Student: The target is a glutaredoxin from Propionibacteriaceae: MDMTHHPPTTAETNVSGLPGVTLLVTTGCQYCEDARSELSARSSRAELDLDIVSVGSAYGKALQAAHRPAMFPLVLIDGKRFSVGRLPRRKLDRALSKRAVR

The starting binder is a nanobody: DVQLVESGGGLVQPGGSLRLSCAASGFTLSRATMSWFRQAPGKEREFIGAIFWSSGYTYYAVSEKGRFTISRDNSKNTLYLQMNSLRPEDTAVYYCAARVWDDDTDYLRATEYWGQGTLVTVSS

The predicted pose of the binder on its target:
């Protein structure tokens, strides 16, 4: 019948272990290419799940309208704004190591 | 071929609840993101929330936290949106979308699919 009843609470983090990362990019964007390369490498090492979205797509336009980034690329980790513009690699390392157990 | 079919829309009173479904068929979801959007008359399409199919992780637009819940049934390739405490401003056409990658090193090659939408009207 109604098998997916959850009380509506705050957004939950991913329980499967990998952070969900969304990278919103535009054309002609050097920082976007740098971020794509870095995040793709991490995704191929199973450090995160990556969704690369072009702002030119209908999906990308909707994400841009929802998040209204001041510059590109926009990076969301687990649905929360992480960065805009140049990907801050040290901040990213810190965020990812908090999810990893020592 | 890929298809997304939304259902479950209808007329509901303020304060009521409604569950929308999006049945996905015709593709492998190993690298897919599925999402809910909505568009009220005369307004821009608005993001509601998303799920990363491989991990099952869900997240929501800040404006929707606490009232809407996204879930899925992997055995049926079906995505759900549970909406509670509905208000007249929730009146919109609700869309399911999927982004499917066969190679995550080329962000321009993701294939984007949209359903036809299902209308939700919240009216006293």
């Amino acid at each position: 019948m109604d098998m997916t009843h959850h009380p509506p609470t705050t957004a939950e983090t991913n329980v499967s272990g990998l952070p969900g990362v969304t990278l919103l990019v535009t054309t002609g964007c050097q920082y976007c290419e740098d971020a794509r390369s870095e995040l793709s490498a991490r995704s191929s090492r199973a450090e995160l799940d990556l969704d690369i979205v072009s702002v030119g797509s209908a999906y990308g336009k909707a994400l841009q309208a929802a998040h209204r980034p001041a510059m590109f690329p926009l990076v969301l980790i687990d649905g929360k704004r992480f960065s805009v513009g140049r990907l801050p690699r040290r901040k990213l390392d810190r965020a990812l190591s908090k999810r990893a157990v020592r | 071929d890929v298809q997304l079919v939304e259902s479950g829309g209808g007329l509901v009173q303020p304060g009521g609840s409604l569950r929308l479904s999006c049945a996905a068929s015709g593709f492998t979801l190993s690298r897919a993101t599925m999402s809910w959007f909505r568009q009220a008359p005369g307004k821009e399409r608005e993001f509601i929330g998303a799920i990363f199919w491989s991990s099952g992780y869900t997240y929501y637009a800040v404006s929707e936290k606490g009232r809407f819940t996204i879930s899925r049934d992997n055995s049926k390739n079906t995505l759900y949106l549970q909406m509670n405490s509905l208000r007249p401003e929730d009146t919109a056409v609700y869309y399911c979308a999927a982004r499917v990658w066969d190679d995550d090193t080329d962000y321009l090659r993701a294939t984007e699919y949209w359903g036809q939408g299902t209308l939700v009207t919240v009216s006293s």

Where does it sit?

Tutor: Against the target strand carrying Asp49, Asp51 and Ile52, reaching helical residues Arg36, Ala58 and Tyr59. Numbering is sequential along each chain, without an antibody scheme. Every structure and effect on binding here is a computational prediction, not a measurement.

Student: What does S54R/W101E do? In CDR2, Ser54 hydrogen-bonds to target Asp49; in CDR3, Trp101 rests on target Asp51 and Ile52.

Tutor: It is computed to be neutral, so the start remains the incumbent. The binder shifts, with Arg54 against target Asp49 and Glu101 lacking a steady partner. The two effects might offset each other.

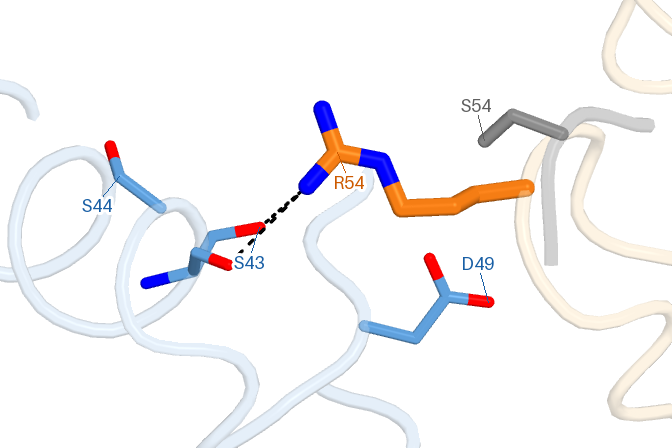
S54R near target Asp49, with the old side chain gray, the new one orange and target residues blue. Only one of the repeated predictions is pictured each time, with dashes for its possible hydrogen bonds; the text follows the consensus of the predictions, so the two can differ.

Student: And F52R/S54G/Y107P? Besides the Ser54 bond, this affects Phe52, lying on target Gly20, Val21, Asp49 and Asp51, and CDR3's Tyr107, contacting target Val25, Glu33, Arg36 and Ile52.

Tutor: This variant is computed to be strongly favorable and becomes the incumbent. Arg52 forms a salt bridge with target Asp49 and hydrogen-bonds to Thr22 and the Val21 and Asp49 backbones. Gly54 has no steady contact, while Pro107 keeps target Arg36 and Ile52. Arginine plausibly suits this acidic patch, though the mutations aren't separated.

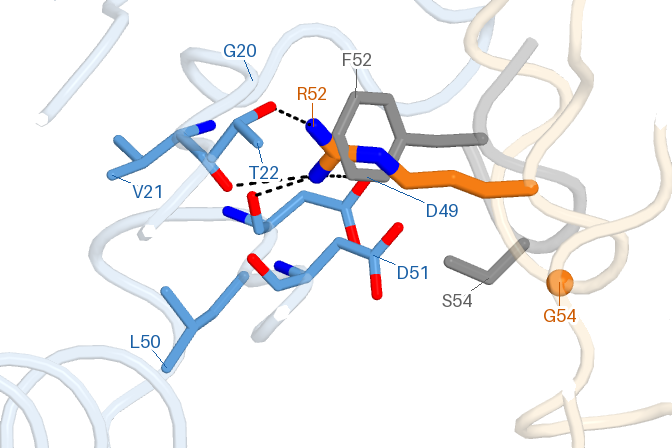
F52R and S54G beside target Val21, Thr22 and Asp49.

Student: What about T33D/Y57N/L108N? CDR1's Thr33 bonds to target Asp51, Tyr57 meets target Asn14, Gly20, Asp78 and Gly79, and Leu108 covers target Val25 to Thr27.

Tutor: The computed effect is neutral, and the incumbent stays. Asp33 and Asn57 disengage, while Asn108 bonds to target Ser43 and Ile52. The binder docks differently, obscuring individual effects.

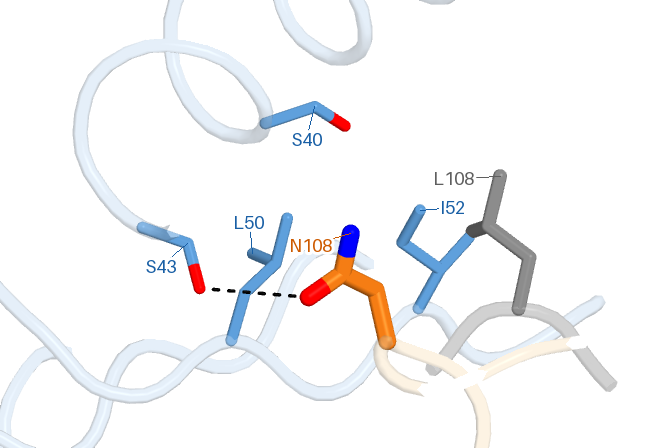
L108N with target Ser43, Leu50 and Ile52.

Student: In W53R/Y59T, Trp53 has no steady partner, while binder Tyr59 touches target Leu63 and Gly79 and bonds to His67. What happens?

Tutor: The pair is computed to be favorable and is carried forward. Arg53 is also unengaged, and Thr59 only grazes target Thr4 and Tyr59. Elsewhere, binder Asp106 gains a salt bridge to target Arg36, and binder Leu108 adds packing, so the benefit may be indirect.

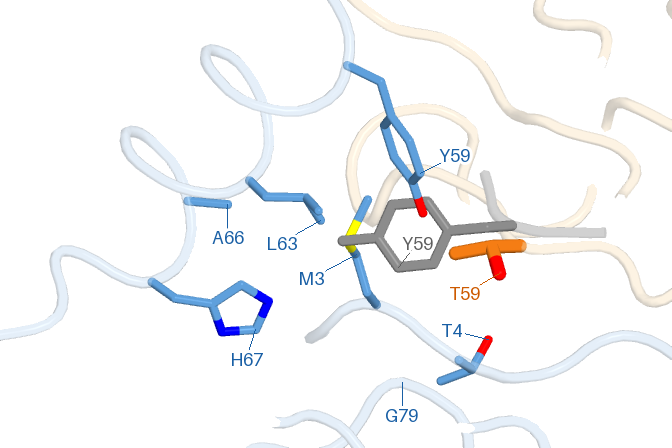
Y59T among target Thr4, Tyr59, Leu63 and His67.

Student: How does G54M fare, given that Gly54 touches nothing consistently?

Tutor: It is computed to be unfavorable. Methionine merely brushes target Asp49. The contacts explain little; perhaps this loop prefers glycine's backbone freedom.

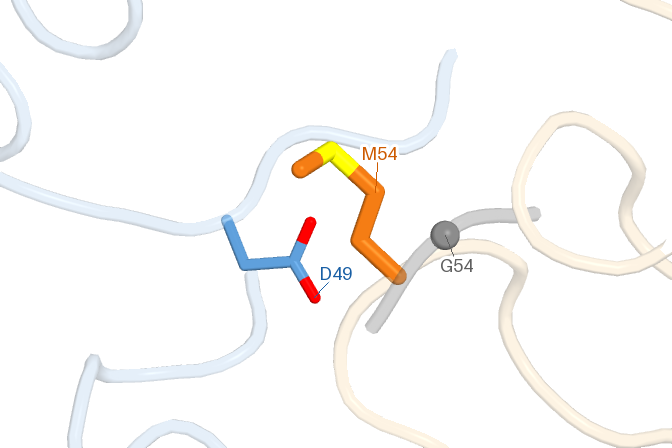
G54M beside target Asp49.

Student: Consider Y57S/P107S/L108G. Tyr57 now bonds to target His5 and Asp78, Pro107 lies on target Arg36 and Ile52, and Leu108 on target Val25 and Ile52 to Ser54.

Tutor: That is computed to be strongly unfavorable. Ser57 still touches target Asp78, but both CDR3 positions lose contact. Removing so much nonpolar surface at once is a likely cause.

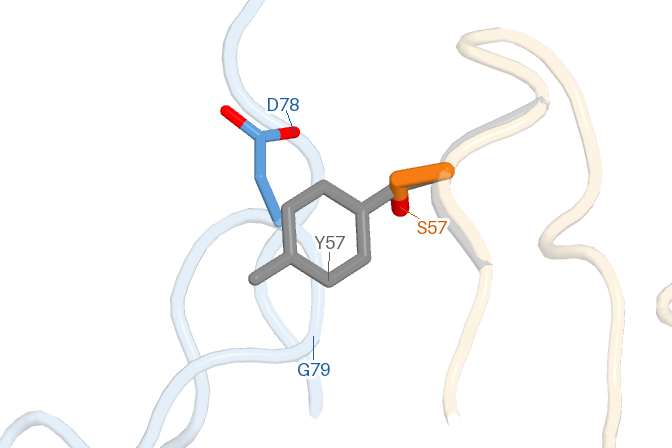
Y57S near target Asp78 and Gly79.

Student: What of S55N/Y57T/T58D? Ser55 bonds to target Asp49, Tyr57 to target His5 and Asp78, and Thr58 skims target His5 to Pro8.

Tutor: Computed to be neutral, it isn't retained. Asn55 bonds to target Asp78, Thr57 leans on that same residue, and Asp58 is unengaged. A new salt bridge from binder Arg53 to target Asp49 may offset the losses.

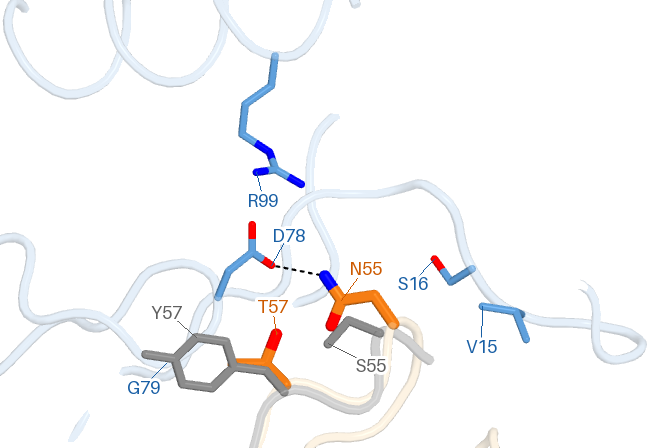
Y57T and S55N near target Asp78 and Gly79.

Student: And R52N alone? Arg52 has its salt bridge to target Asp49 and its hydrogen bonds to Val21, Thr22 and Asp49.

Tutor: This mutation is computed to be unfavorable. Asn52 only rests on target Asp51, and the binder shifts. Short and uncharged, asparagine probably cannot span arginine's network.

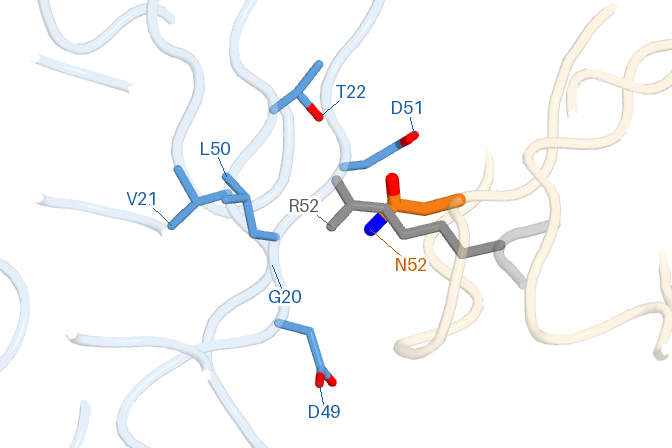
R52N facing target Thr22, Asp49 and Asp51.

Student: T33I/T58V changes two light contacts, Thr33 with target Asp51 and Thr58 with target His5 to Pro8. What is predicted?

Tutor: Together they are computed to be strongly unfavorable. The binder adopts a different pose, with Ile33 against target Asp51 and Val58 unengaged. A nonpolar group beside a carboxylate may be costly, but neither mutation can be singled out.

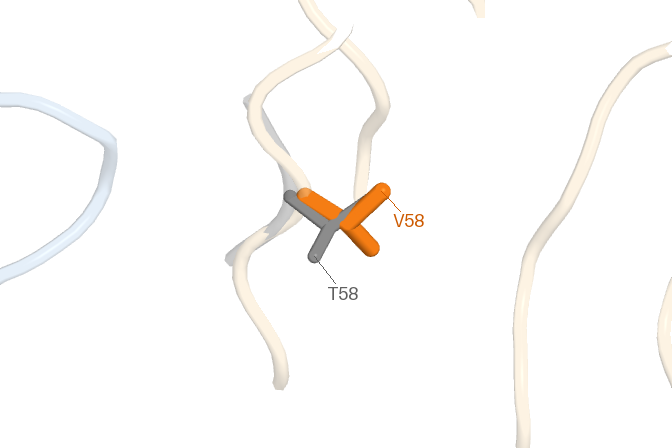
T58V, with no target residue close enough to draw.

Student: How about R52K/Y57L/L108K? Arg52 holds its network around target Asp49, Tyr57 bonds to target His5 and Asp78, and Leu108 covers target Val25 and Ile52.

Tutor: The computed effect is strongly unfavorable. Lys52 retains only target Gly20, Leu57 touches target Asp78, and Lys108 hardly reaches target Arg36 and Ile52. Lost hydrogen bonds and lost packing could both contribute.

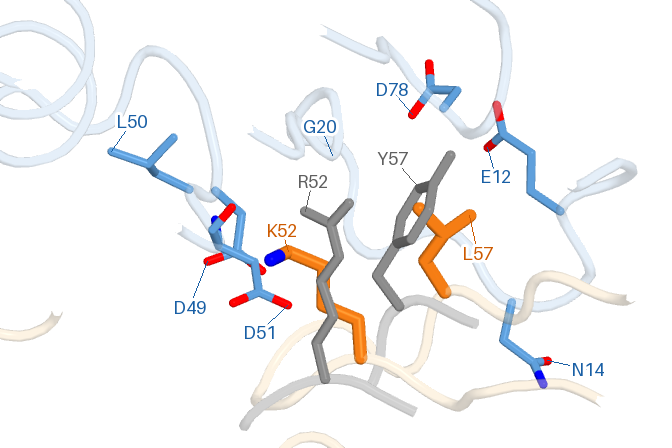
Y57L and R52K with target Gly20, Asp49 and Asp78.

Student: And R52K/S55Q/G56I? Arg52 and Ser55 both bond to target Asp49, and Gly56 grazes target Thr13 and Asn14.

Tutor: This too is computed to be strongly unfavorable. Lys52 makes only faint contacts, Gln55 has no steady one, and Ile56 meets target Glu12. Lysine's single amine seems a poor substitute for arginine's broad hydrogen-bonding group, although both lysine variants carry other mutations.

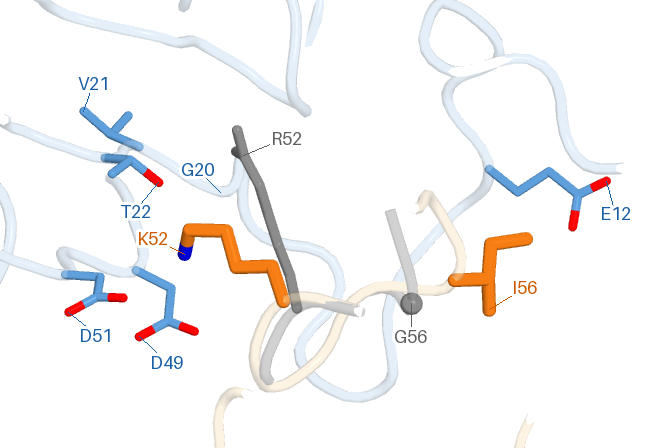
R52K and G56I with target Glu12, Thr22 and Asp49.

Student: What does T59Y/L108G do? Thr59 brushes target Thr4 and Tyr59, while Leu108 lies on target Val25 and Ile52 to Ser54.

Tutor: It is computed to be unfavorable. The restored tyrosine makes only glancing contacts, and Gly108 scarcely meets target Ile52. The binder shifts and its Arg52 loses the bond to target Thr22, so the cost may extend beyond the lost leucine packing.

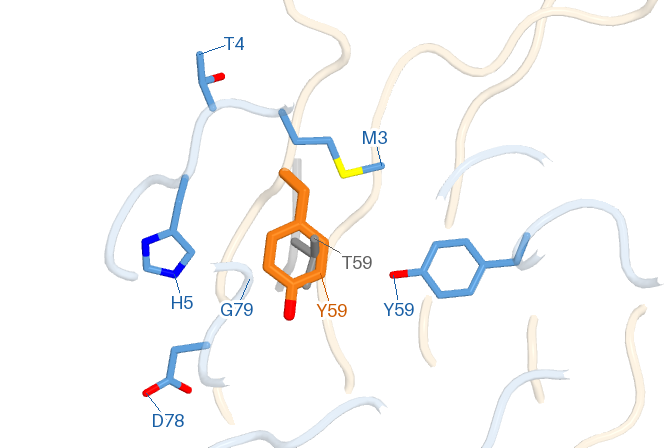
T59Y near target Met3, Thr4, His5 and Tyr59.

Student: In CDR3, Arg99 forms a salt bridge with target Asp51 and bonds to the Ile52 backbone. What about R99H?

Tutor: Histidine is computed to be favorable, making this the incumbent. It hydrogen-bonds to both partners and adds packing against target Val53. As the pose shifts, binder Thr33 bonds to target Asp51 and binder Arg53 pairs with target Asp49. The compact ring may fit this strand better.

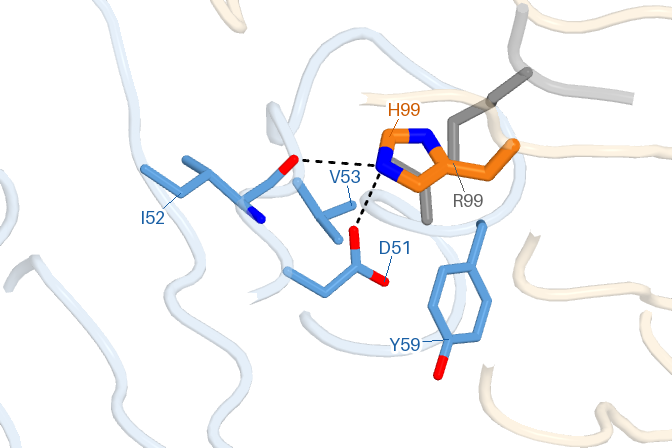
R99H against target Asp51, Ile52 and Val53.

Student: And R52N/W101F? Arg52 still bonds around target Asp49, and Trp101 spans target Leu50 to Ile52.

Tutor: The combination is computed to be strongly unfavorable. Asn52 touches only target Asp51, Phe101 just grazes target Ile52, and binder His99 loses both hydrogen bonds. Both loops apparently loosen their hold on the strand.

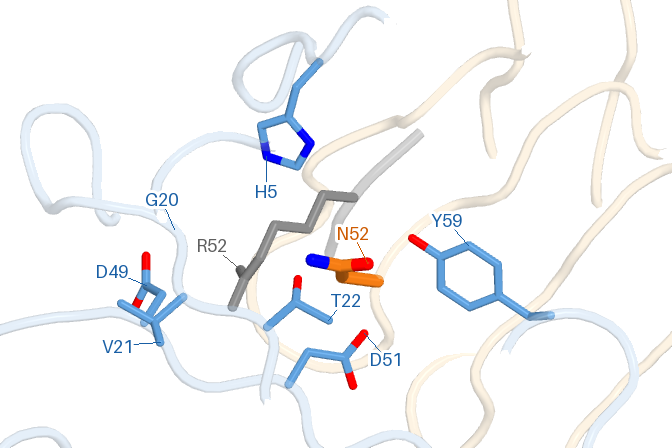
R52N near target Val21, Thr22, Asp49 and Asp51.

Student: What about L108N alone, now that Leu108 rests on target Thr26 and Thr27?

Tutor: It is computed to be neutral, leaving the incumbent in place. Asn108 lightly touches target Thr27 and Ser54. In this pose, leucine's contact with that polar loop seems dispensable.

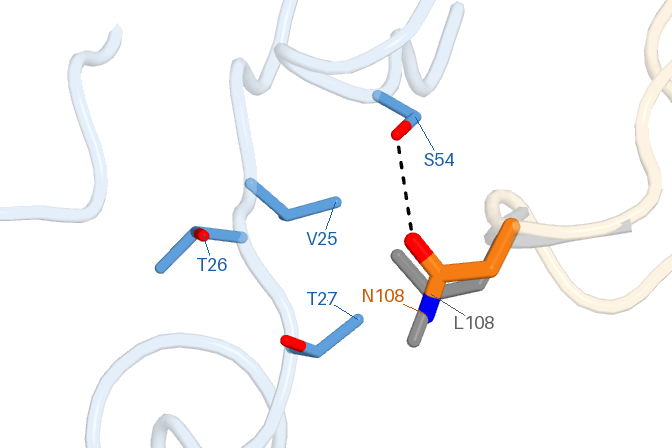
L108N beside target Thr26, Thr27 and Ser54.

Student: How does W101P fare, with Trp101 lying along target Leu50 to Ile52?

Tutor: Proline is computed to be unfavorable. It makes no steady contact, and binder His99 loses its bond to target Asp51 and its packing against Val53. Tryptophan may matter particularly in this arrangement, since S54R/W101E is neutral in the starting design.

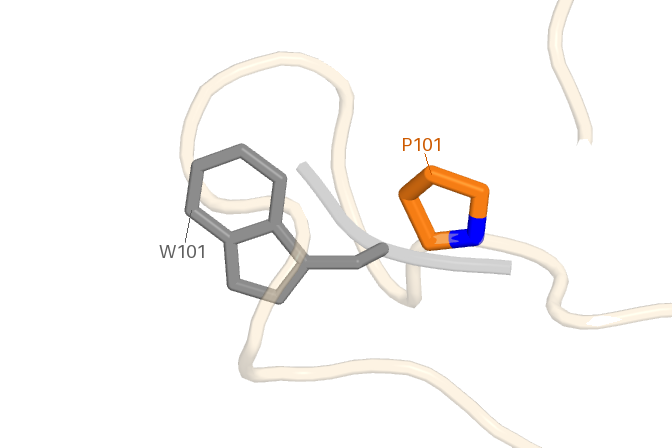
W101P, with no target residue near enough to show.

Student: And R53G/Y57M? Arg53 pairs with target Asp49 and touches Asp51; Tyr57 lies against target His6 to Pro8 and Asp78.

Tutor: That variant is computed to be unfavorable. Gly53 is unengaged, and Met57 contacts target Ala11, Gly20 and Asp78. Three backbone hydrogen bonds to the target's N-terminal segment disappear along with the salt bridge, and either loss could be responsible.

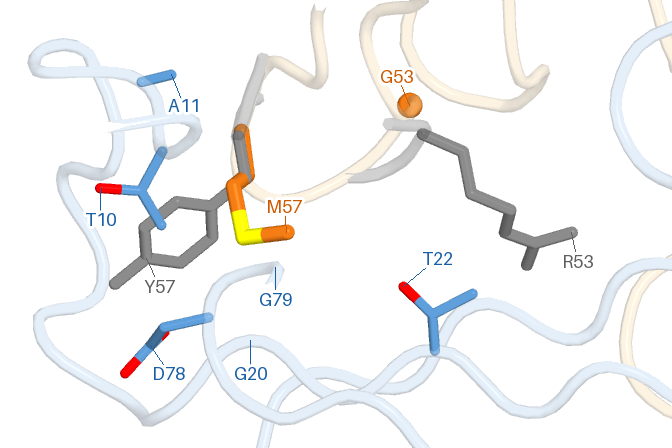
Y57M and R53G with target Ala11, Gly20 and Asp78.

Student: Which design ranks highest overall?

Tutor: The one carrying F52R/W53R/S54G/Y59T/R99H/Y107P, computed to be strongly favorable relative to the start: DVQLVESGGGLVQPGGSLRLSCAASGFTLSRATMSWFRQAPGKEREFIGAIRRGSGYTTYAVSEKGRFTISRDNSKNTLYLQMNSLRPEDTAVYYCAAHVWDDDTDPLRATEYWGQGTLVTVSS

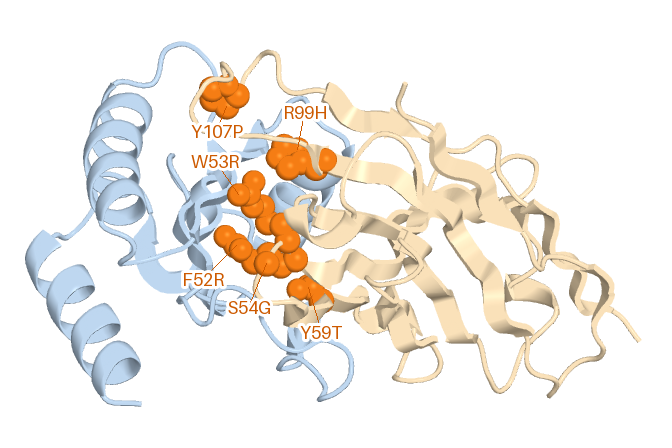
The final complex, with the target pale blue, the binder pale orange and side chains that differ from the start as orange spheres.

Student: So what does this target want from a binder?

Tutor: The predictions favor hydrogen-bond donors and positive charge around target Asp49 and Asp51, with ring packing along the same strand. Single mutations support three binder residues: Arg52 for its polar network, His99 for bonding and packing together, and Trp101 for covering target Leu50 to Ile52.

Glycine is preferred over methionine at binder position 54. Support for binder Thr33, Arg53, Tyr57, Thr59 and Pro107 is less direct, because they change only in combinations. In the final model, binder Thr58, Tyr60 and Val62 also make backbone bonds to target His6, Thr4 and Asp2, and binder Asp103 pairs with target Arg36.

The predictions disfavor asparagine at binder position 52, probably lysine there too, and proline at 101. They also argue against making 33 and 58 nonpolar together, or stripping 57, 107 and 108 at once. Position 108 tolerates asparagine, but every variant with glycine or lysine there ranks lower.